# Fitting a nanobody to the strands of an EssD-like domain

A site built from β-strands poses a mixed chemical problem. Greasy side chains lie beside charged ones, and any exposed backbone offers hydrogen bonds that a binder must compete with water to make. Here the target was a type VII secretion system protein EssD-like domain-containing protein from Pseudomonadota, and the binder was a nanobody. All structures and binding effects were computed, not measured.

Target sequence: MGLSDSGLHAKYRHNENGSLKSATAKIRTEDLGKGTSTNSSSRIFARNLGCEGDDAGHAIGNRLGGSGGKSNVFPQAPSVNRGEFRDFEGDVAESVKRGSNVIVRVVPQYDEGSTRPHSILYQARVDGSTESRIFLNPCSCNC

Starting nanobody: QVQLVESGGGLVQPGRSLRLSCAASGYDISDDVIAWYRQAPGKQRELVASITERDRTEYADSVKGRFTISRDNGKNTVYLQMNSLKPEDTAVYYCNVVAKNYWGQGTQVTVSS

Co-folded model of the target and the binder:
């Protein structure tokens, strides 16, 4: 994996239409708390891929060292799974703090031709053991 | 060659049950998240239920308490038990290996009096 804008060991893939296909990152202790907020460029990018009312959501979370730049954002419903999504990121951060070997993989899921994901697959591999979650991303506008 | 084959759909009256199956061949689904999606005419495809490699399940609010997803890794198959069916459950139901984006061709469920 190459380094991102935030110094994170991350690899991003994008679909031909520009939407995020996957984000994979090794999360190190020095990455925690060093992510960056979204900026106007990444927010415009996410809005163009999604709909009015969507946030530019980090694929690799800010608390995990994830960049707020275009490479690491997807259109995300503001209300979607905030408790559970954030809680899972917190569990990942805690594993990193304890010294575990942590790799995360975030894979937004799309209908054919769509640039807005209907759900997000989130996988955390902690010391070789993988745990997966799916988080819904219902459309907050007239999709 | 990877194939997902959905079966068990049909025409039923409201309040009845159906059990959908998704049999995988050419790929071992034991370590994957498997999902059921549905799509009604003119609507977006929606996630109905998912089951992780550790048997953690999630359901759309519209089906909670009525639908149950399960897997039998020995048969390389995932099931969707659909109870108390309603007309709004009418759709084509698809199974999907989420991380690999493998899809079946779908099975039609029609709930009508």
């Amino acid at each position: 994996m190459g380094l991102s804008d935030s110094g994170l060991h991350a690899k991003y893939r994008h679909n031909e239409n520009g939407s995020l296909k996957s984000a994979t990152a090794k999360i190190r202790t020095e990455d925690l708390g060093k992510g960056t907020s979204t900026n106007s460029s990444s927010r415009i990018f996410a809005r163009n891929l999604g709909c009015e009312g969507d946030d530019a959501g980090h694929a690799i979370g800010n608390r995990l060292g994830g960049s707020g730049g275009k490479s690491n954002v997807f259109p995300q419903a503001p209300s979607v799974n905030r408790g559970e999504f954030r809680d899972f990121e917190g569990d990942v951060a805690e594993s990193v703090k304890r010294g575990s070997n942590v790799i995360v993989r975030v894979v937004p899921q799309y209908d054919e031709g769509s640039t807005r994901p209907h759900s997000i697959l989130y996988q955390a591999r902690v010391d070789g053991s993988t745990e997966s979650r799916i988080f819904l991303n219902p459309c907050s506008c007239n999709c | 060659q990877v194939q997902l084959v959905e079966s068990g759909g049909g025409l039923v009256q409201p309040g009845r049950s159906l059990r959908l199956s998704c049999a995988a061949s050419g790929y071992d689904i034991s370590d994957d998240v498997i999902a059921w999606y549905r799509q009604a005419p003119g609507k977006q495809r929606e996630l109905v239920a998912s089951i992780t490699e550790r048997d953690r399940t999630e359901y759309a609010d519209s089906v909670k308490g009525r639908f149950t997803i399960s897997r039998d890794n020995g048969k390389n198959t995932v099931y969707l038990q659909m109870n108390s069916l309603k007309p709004e459950d009418t759709a084509v139901y698809y199974c999907n290996v989420v991380a690999k984006n493998y899809w079946g061709q779908g099975t039609q469920v029609t709930v009508s009096s």

Residues are numbered sequentially along each chain, not by an antibody scheme.

In the starting model, the binder's V33 (CDR1) and V98 (CDR3) rested on target L121 and I134. In CDR2, E53, R54 and R56 lined the target strand from S129 to R133, while framework residues Y37 and L47 met target H118 and L136, respectively. Each mutant was built from, and compared with, the best design so far, called the template.

## R54Y

Engineered into the starting design, the CDR2 mutation R54Y greatly loosened predicted binding. The arginine had hydrogen-bonded to target S129 and the backbone of T130 while lying against E131. The mutant could not be placed reliably on the target, leaving tyrosine's contacts unknown, and R54 stayed.

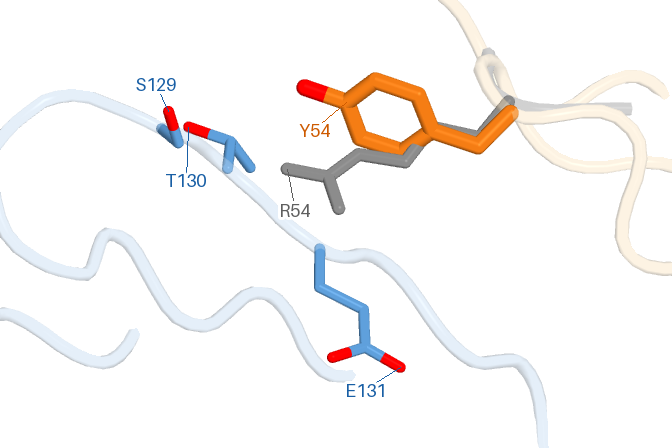
R54Y beside target S129, T130 and E131, with the old side chain gray, the new one orange and target residues blue. Only one of the repeated predictions is pictured each time, with dashes for its possible hydrogen bonds; the text goes by what most predictions agree on, which may be fewer bonds.

## V33I and V98P

When V33I and V98P were made together, the nanobody was predicted to bind far better. Residue 33 kept target I134 and exchanged L121 for S132 and R133. Proline only grazed target Q109, L121 and I134, where valine had packed, and binder R54 stopped leaning on target E131. Neither mutation could be credited alone, and both entered the template.

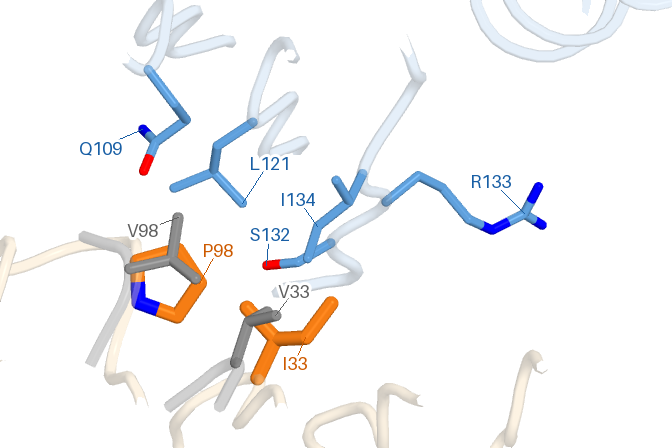
V33I and V98P with target Q109, L121, S132, R133 and I134.

## R54F

Owing to R54F, the modelled complex weakened sharply. Arginine's hydrogen bond to target S129 gave way to faint contact with S129 and T130. A phenyl ring has neither a charge nor a hydrogen-bond donor, which probably suited this polar stretch poorly. The template was unchanged.

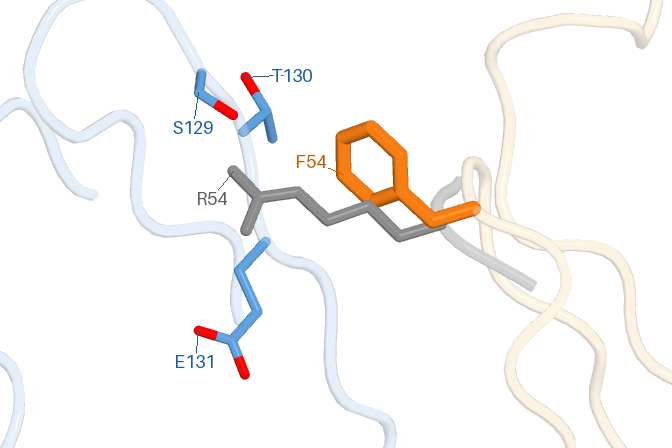
R54F near target S129, T130 and E131.

## T52A

Introduced into CDR2, T52A tightened predicted binding and was carried forward. Threonine and alanine alike only brushed target S132, but binder I33 regained target L121 while losing R133, and binder Y37 gained a hydrogen bond to target S119. The smaller residue may have let its neighbors settle better.

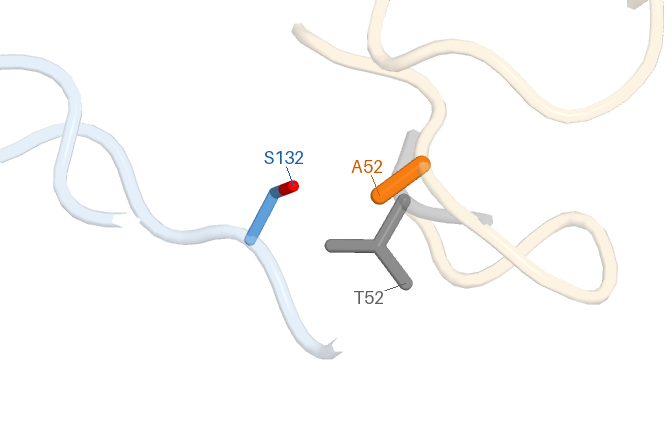
T52A beside target S132.

## P98Y

With P98Y in CDR3, the nanobody was expected to bind far worse. In this template, proline lay against target L121 and made a backbone hydrogen bond to Q109. Tyrosine reached target Q109, L121 and I134 and hydrogen-bonded to S119 and the L121 backbone, but binder I33, Y37 and E53 each lost a contact. The ring may have found room at their expense, and proline stayed.

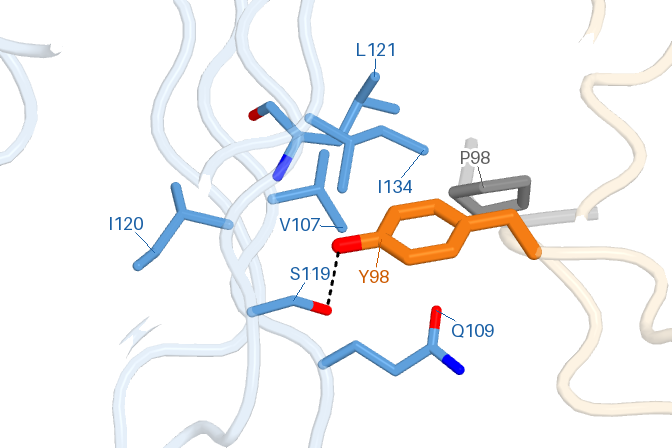
P98Y among target Q109, S119, L121 and I134.

## P98S

As a result of P98S, the computed complex weakened. Serine still touched target L121, but the backbone bond to Q109 disappeared, as did binder I33's contact with L121. Proline, which was retained, may have held CDR3 in a useful shape with its rigid ring.

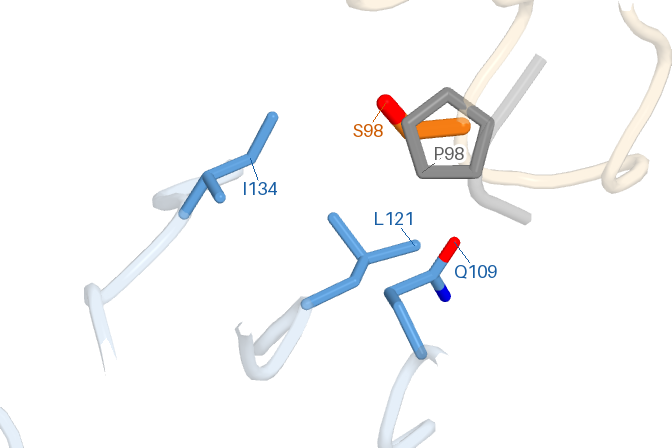
P98S with target Q109, L121 and I134.

## A35W

Built into CDR1, A35W loosened predicted binding by a wide margin. Alanine had scarcely reached target I134, whereas tryptophan covered S119, I134 and L136. Although new contacts formed elsewhere, binder Y37 lost target H118 and S119, and binder I33 lost L121. This suggested crowding by the indole, and the mutation was dropped.

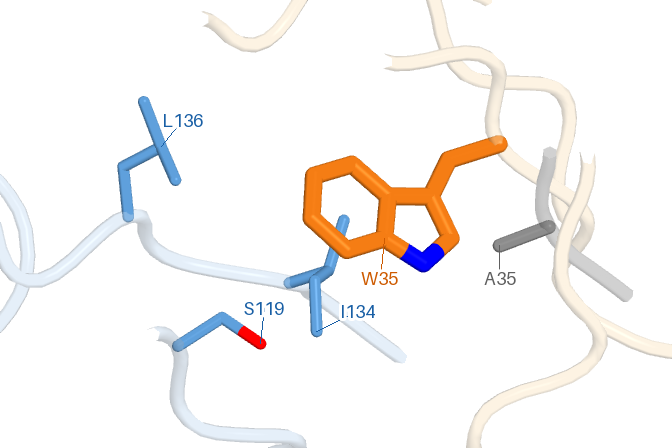
A35W facing target S119, I134 and L136.

## S50I

When S50I was made in CDR2, the nanobody was predicted to bind about equally well. Like serine, isoleucine only skimmed target I134, although binder P98 now packed against that residue. The extra hydrocarbon apparently added little, and the template kept serine.

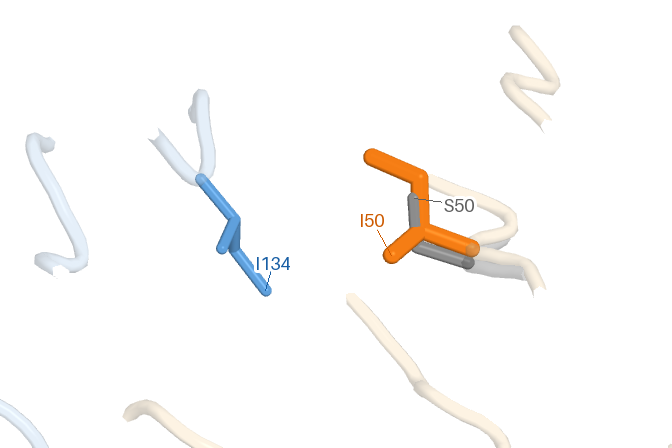
S50I beside target I134.

## P98K

Owing to P98K, the predicted complex became much weaker. No dependable binding geometry emerged to show what became of proline's contacts with target Q109 and L121. A long, charged side chain was plausibly a poor match for the leucine's greasy surface. Proline remained.

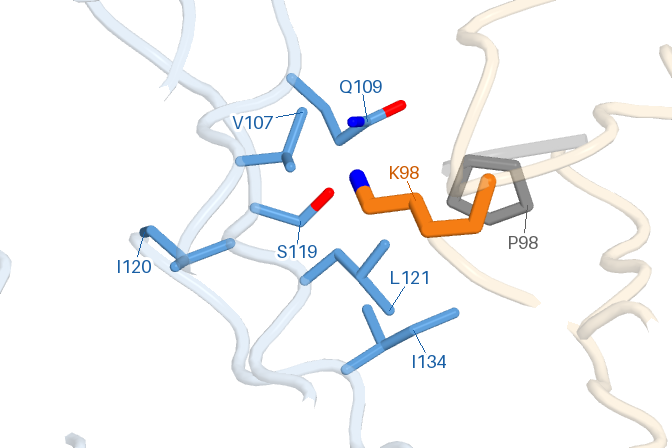
P98K laid onto the template's pose, near target Q109, S119, L121 and I134.

## S50Q

Engineered into the template, S50Q tightened modelled binding. Where serine had hardly touched target I134, glutamine packed against it and hydrogen-bonded to its backbone. Binder Q44 also engaged target C139, while binder A99 lost a backbone bond to target R105. Since isoleucine had made little difference here, glutamine's reach and polar amide probably mattered. This mutant became the template.

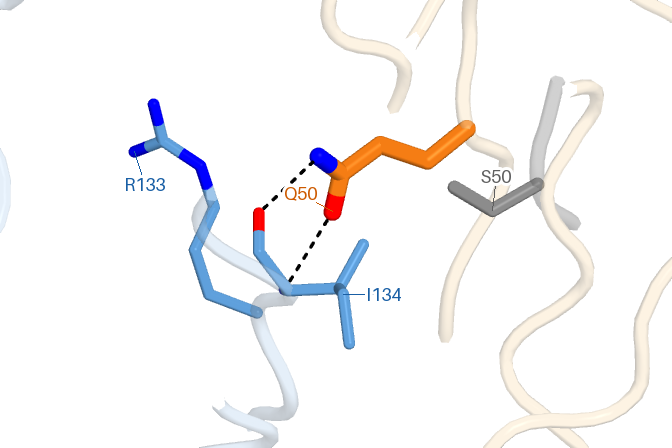
S50Q with target R133 and I134.

## R54L

With R54L in place, the nanobody was predicted to bind worse. Arginine by now formed a salt bridge with target E131 and a hydrogen bond to the T130 backbone, while leucine found no lasting contact. As with both aromatic replacements, losing the positive, hydrogen-bonding tip was the likely cost, and R54 was kept.

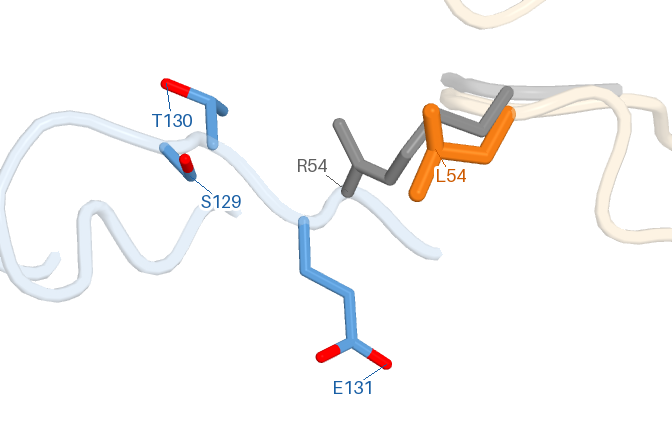
R54L near target S129, T130 and E131.

## E53R

Because of the CDR2 charge reversal E53R, the computed complex weakened greatly. Glutamate had lain along target T130 to S132, hydrogen-bonding to both the side chain and backbone of S132 despite the like charge of E131. Arginine paired with E131 and bonded to the T130 backbone, but gave up S132. Binder Q44 and R45 also lost their bonds to target C139 and H118. The new salt bridge apparently could not repay these losses, and E53 stayed.

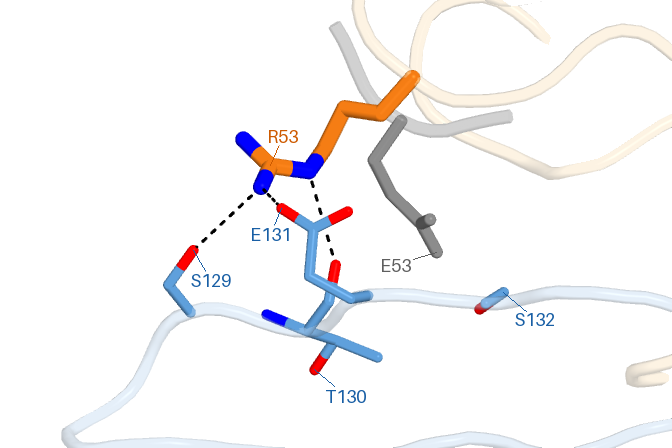
E53R along target S129, T130, E131 and S132.

## E53S and E58D

Introduced together into CDR2, E53S and E58D severely loosened predicted binding. Shorter side chains may have fallen short of E53's hydrogen bonds to target S132 and E58's salt bridge with target R133. The model was too uncertain to confirm either effect, and neither mutation was kept.

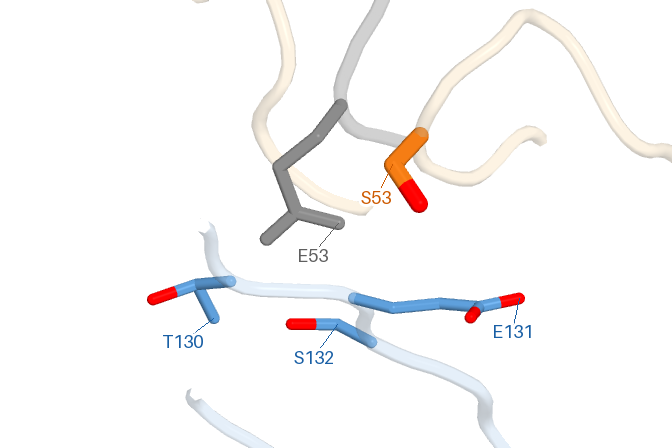
E53S with target T130, E131 and S132.

## A52Y

When A52Y was made, the nanobody was expected to bind far worse. Alanine had only grazed target S132, while tyrosine spread over S132, R133 and I134 and bonded to the I134 backbone. Binder I33, however, lost R133 and I134, suggesting competition for the same surface. The template kept alanine, the smallest and most favored residue tried here.

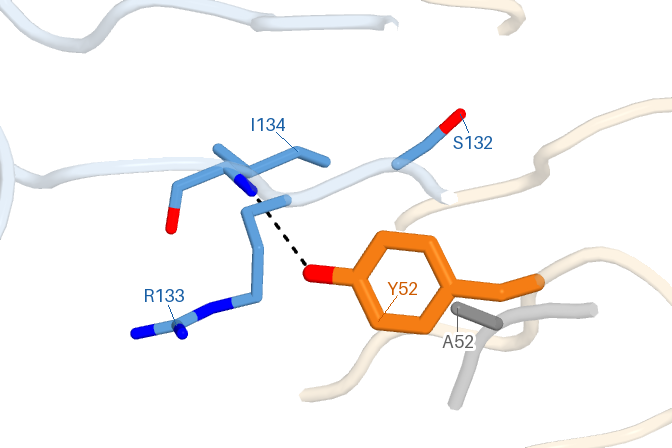
A52Y facing target S132, R133 and I134.

## I33S and P98D

Owing to I33S and P98D, the modelled complex weakened drastically, and the pair was discarded. Both original residues had rested on target L121 and I134. A hydroxyl and a carboxylate probably suited that nonpolar patch badly, though no trustworthy structure emerged and their effects could not be separated.

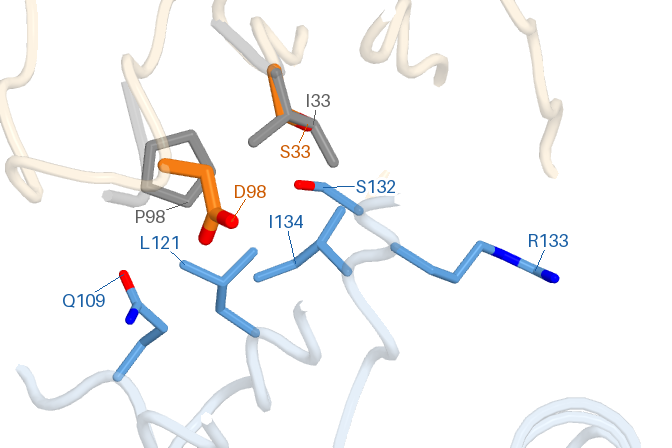
I33S and P98D laid onto the template's pose, with target Q109, L121, S132, R133 and I134.

## E53P and A99L

Built into the template, E53P and A99L greatly loosened predicted binding. Proline could not supply glutamate's side-chain hydrogen bonds to target S132, while A99 in CDR3 had only brushed target L121 and Q123. Without a reliable placement, each mutation's share stayed unclear, and neither was adopted.

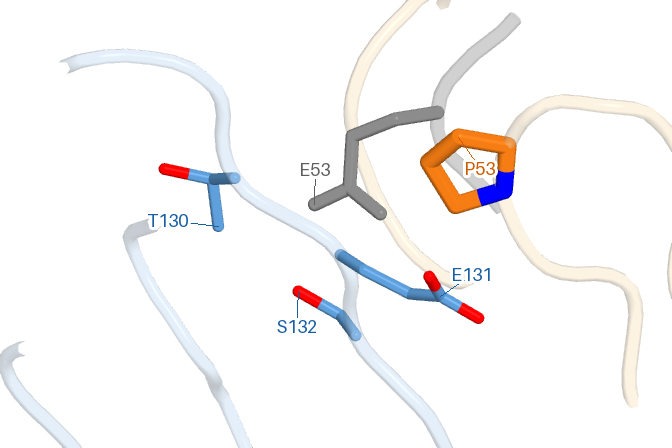
E53P beside target T130, E131 and S132.

## I33Y and R56N

With I33Y and R56N, the nanobody was predicted to bind far worse. Isoleucine had fitted against target L121 and S132 to I134, and arginine had paired with target E131 and bonded to the S132 backbone. Added bulk, lost charge or both could have been responsible, but no clear binding mode was found. The template stood.

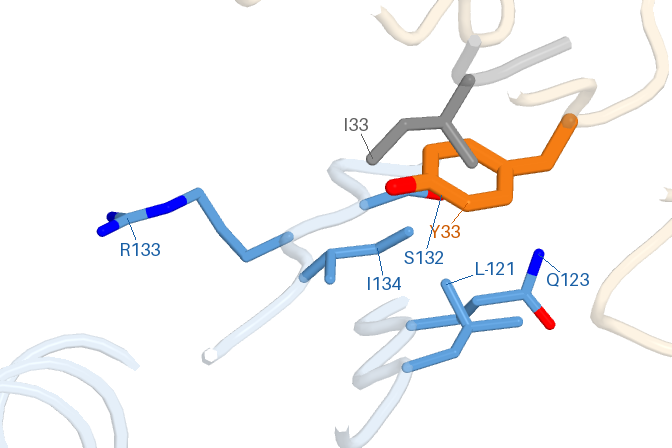
I33Y among target L121, Q123, S132, R133 and I134.

## What this target wants from a binder

The best design carried V33I, S50Q, T52A and V98P. It was predicted to bind far better than the start, with a confidently modelled interface.

Final nanobody: QVQLVESGGGLVQPGRSLRLSCAASGYDISDDIIAWYRQAPGKQRELVAQIAERDRTEYADSVKGRFTISRDNGKNTVYLQMNSLKPEDTAVYYCNVPAKNYWGQGTQVTVSS

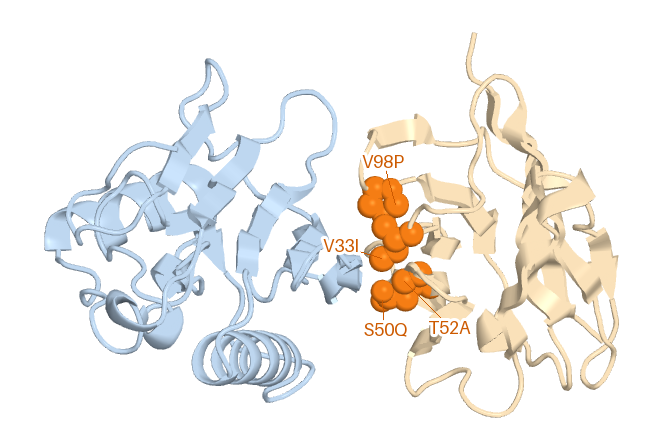
The final complex, with the target pale blue, the binder pale orange and the side chains that differ from the start as orange spheres.

The predictions favored compact, nonpolar cover for target L121 and I134, supplied by binder I33 and P98. Along the target strand from T130 to I134, they favored long polar side chains, several of which reached its backbone. Binder Q50 bonded to target I134 and binder E53 to target S132, while the binder's R54 and R56 paired with target E131, and its E58 with target R133. The framework extended the interface: L47 lay on target I134 to L136, and Y37, Q44, R45 and W103 met target S119, C139, D111 and H118, respectively, though none of these framework residues was varied.

The predictions also favored keeping alanine at binder positions 35 and 52. They disfavored large aromatics at 35, 52 and 98, serine or lysine at 98, hydrophobic replacements for R54, and charge reversal at 53. Extra contacts from a larger side chain tended not to pay when established ones were lost in return.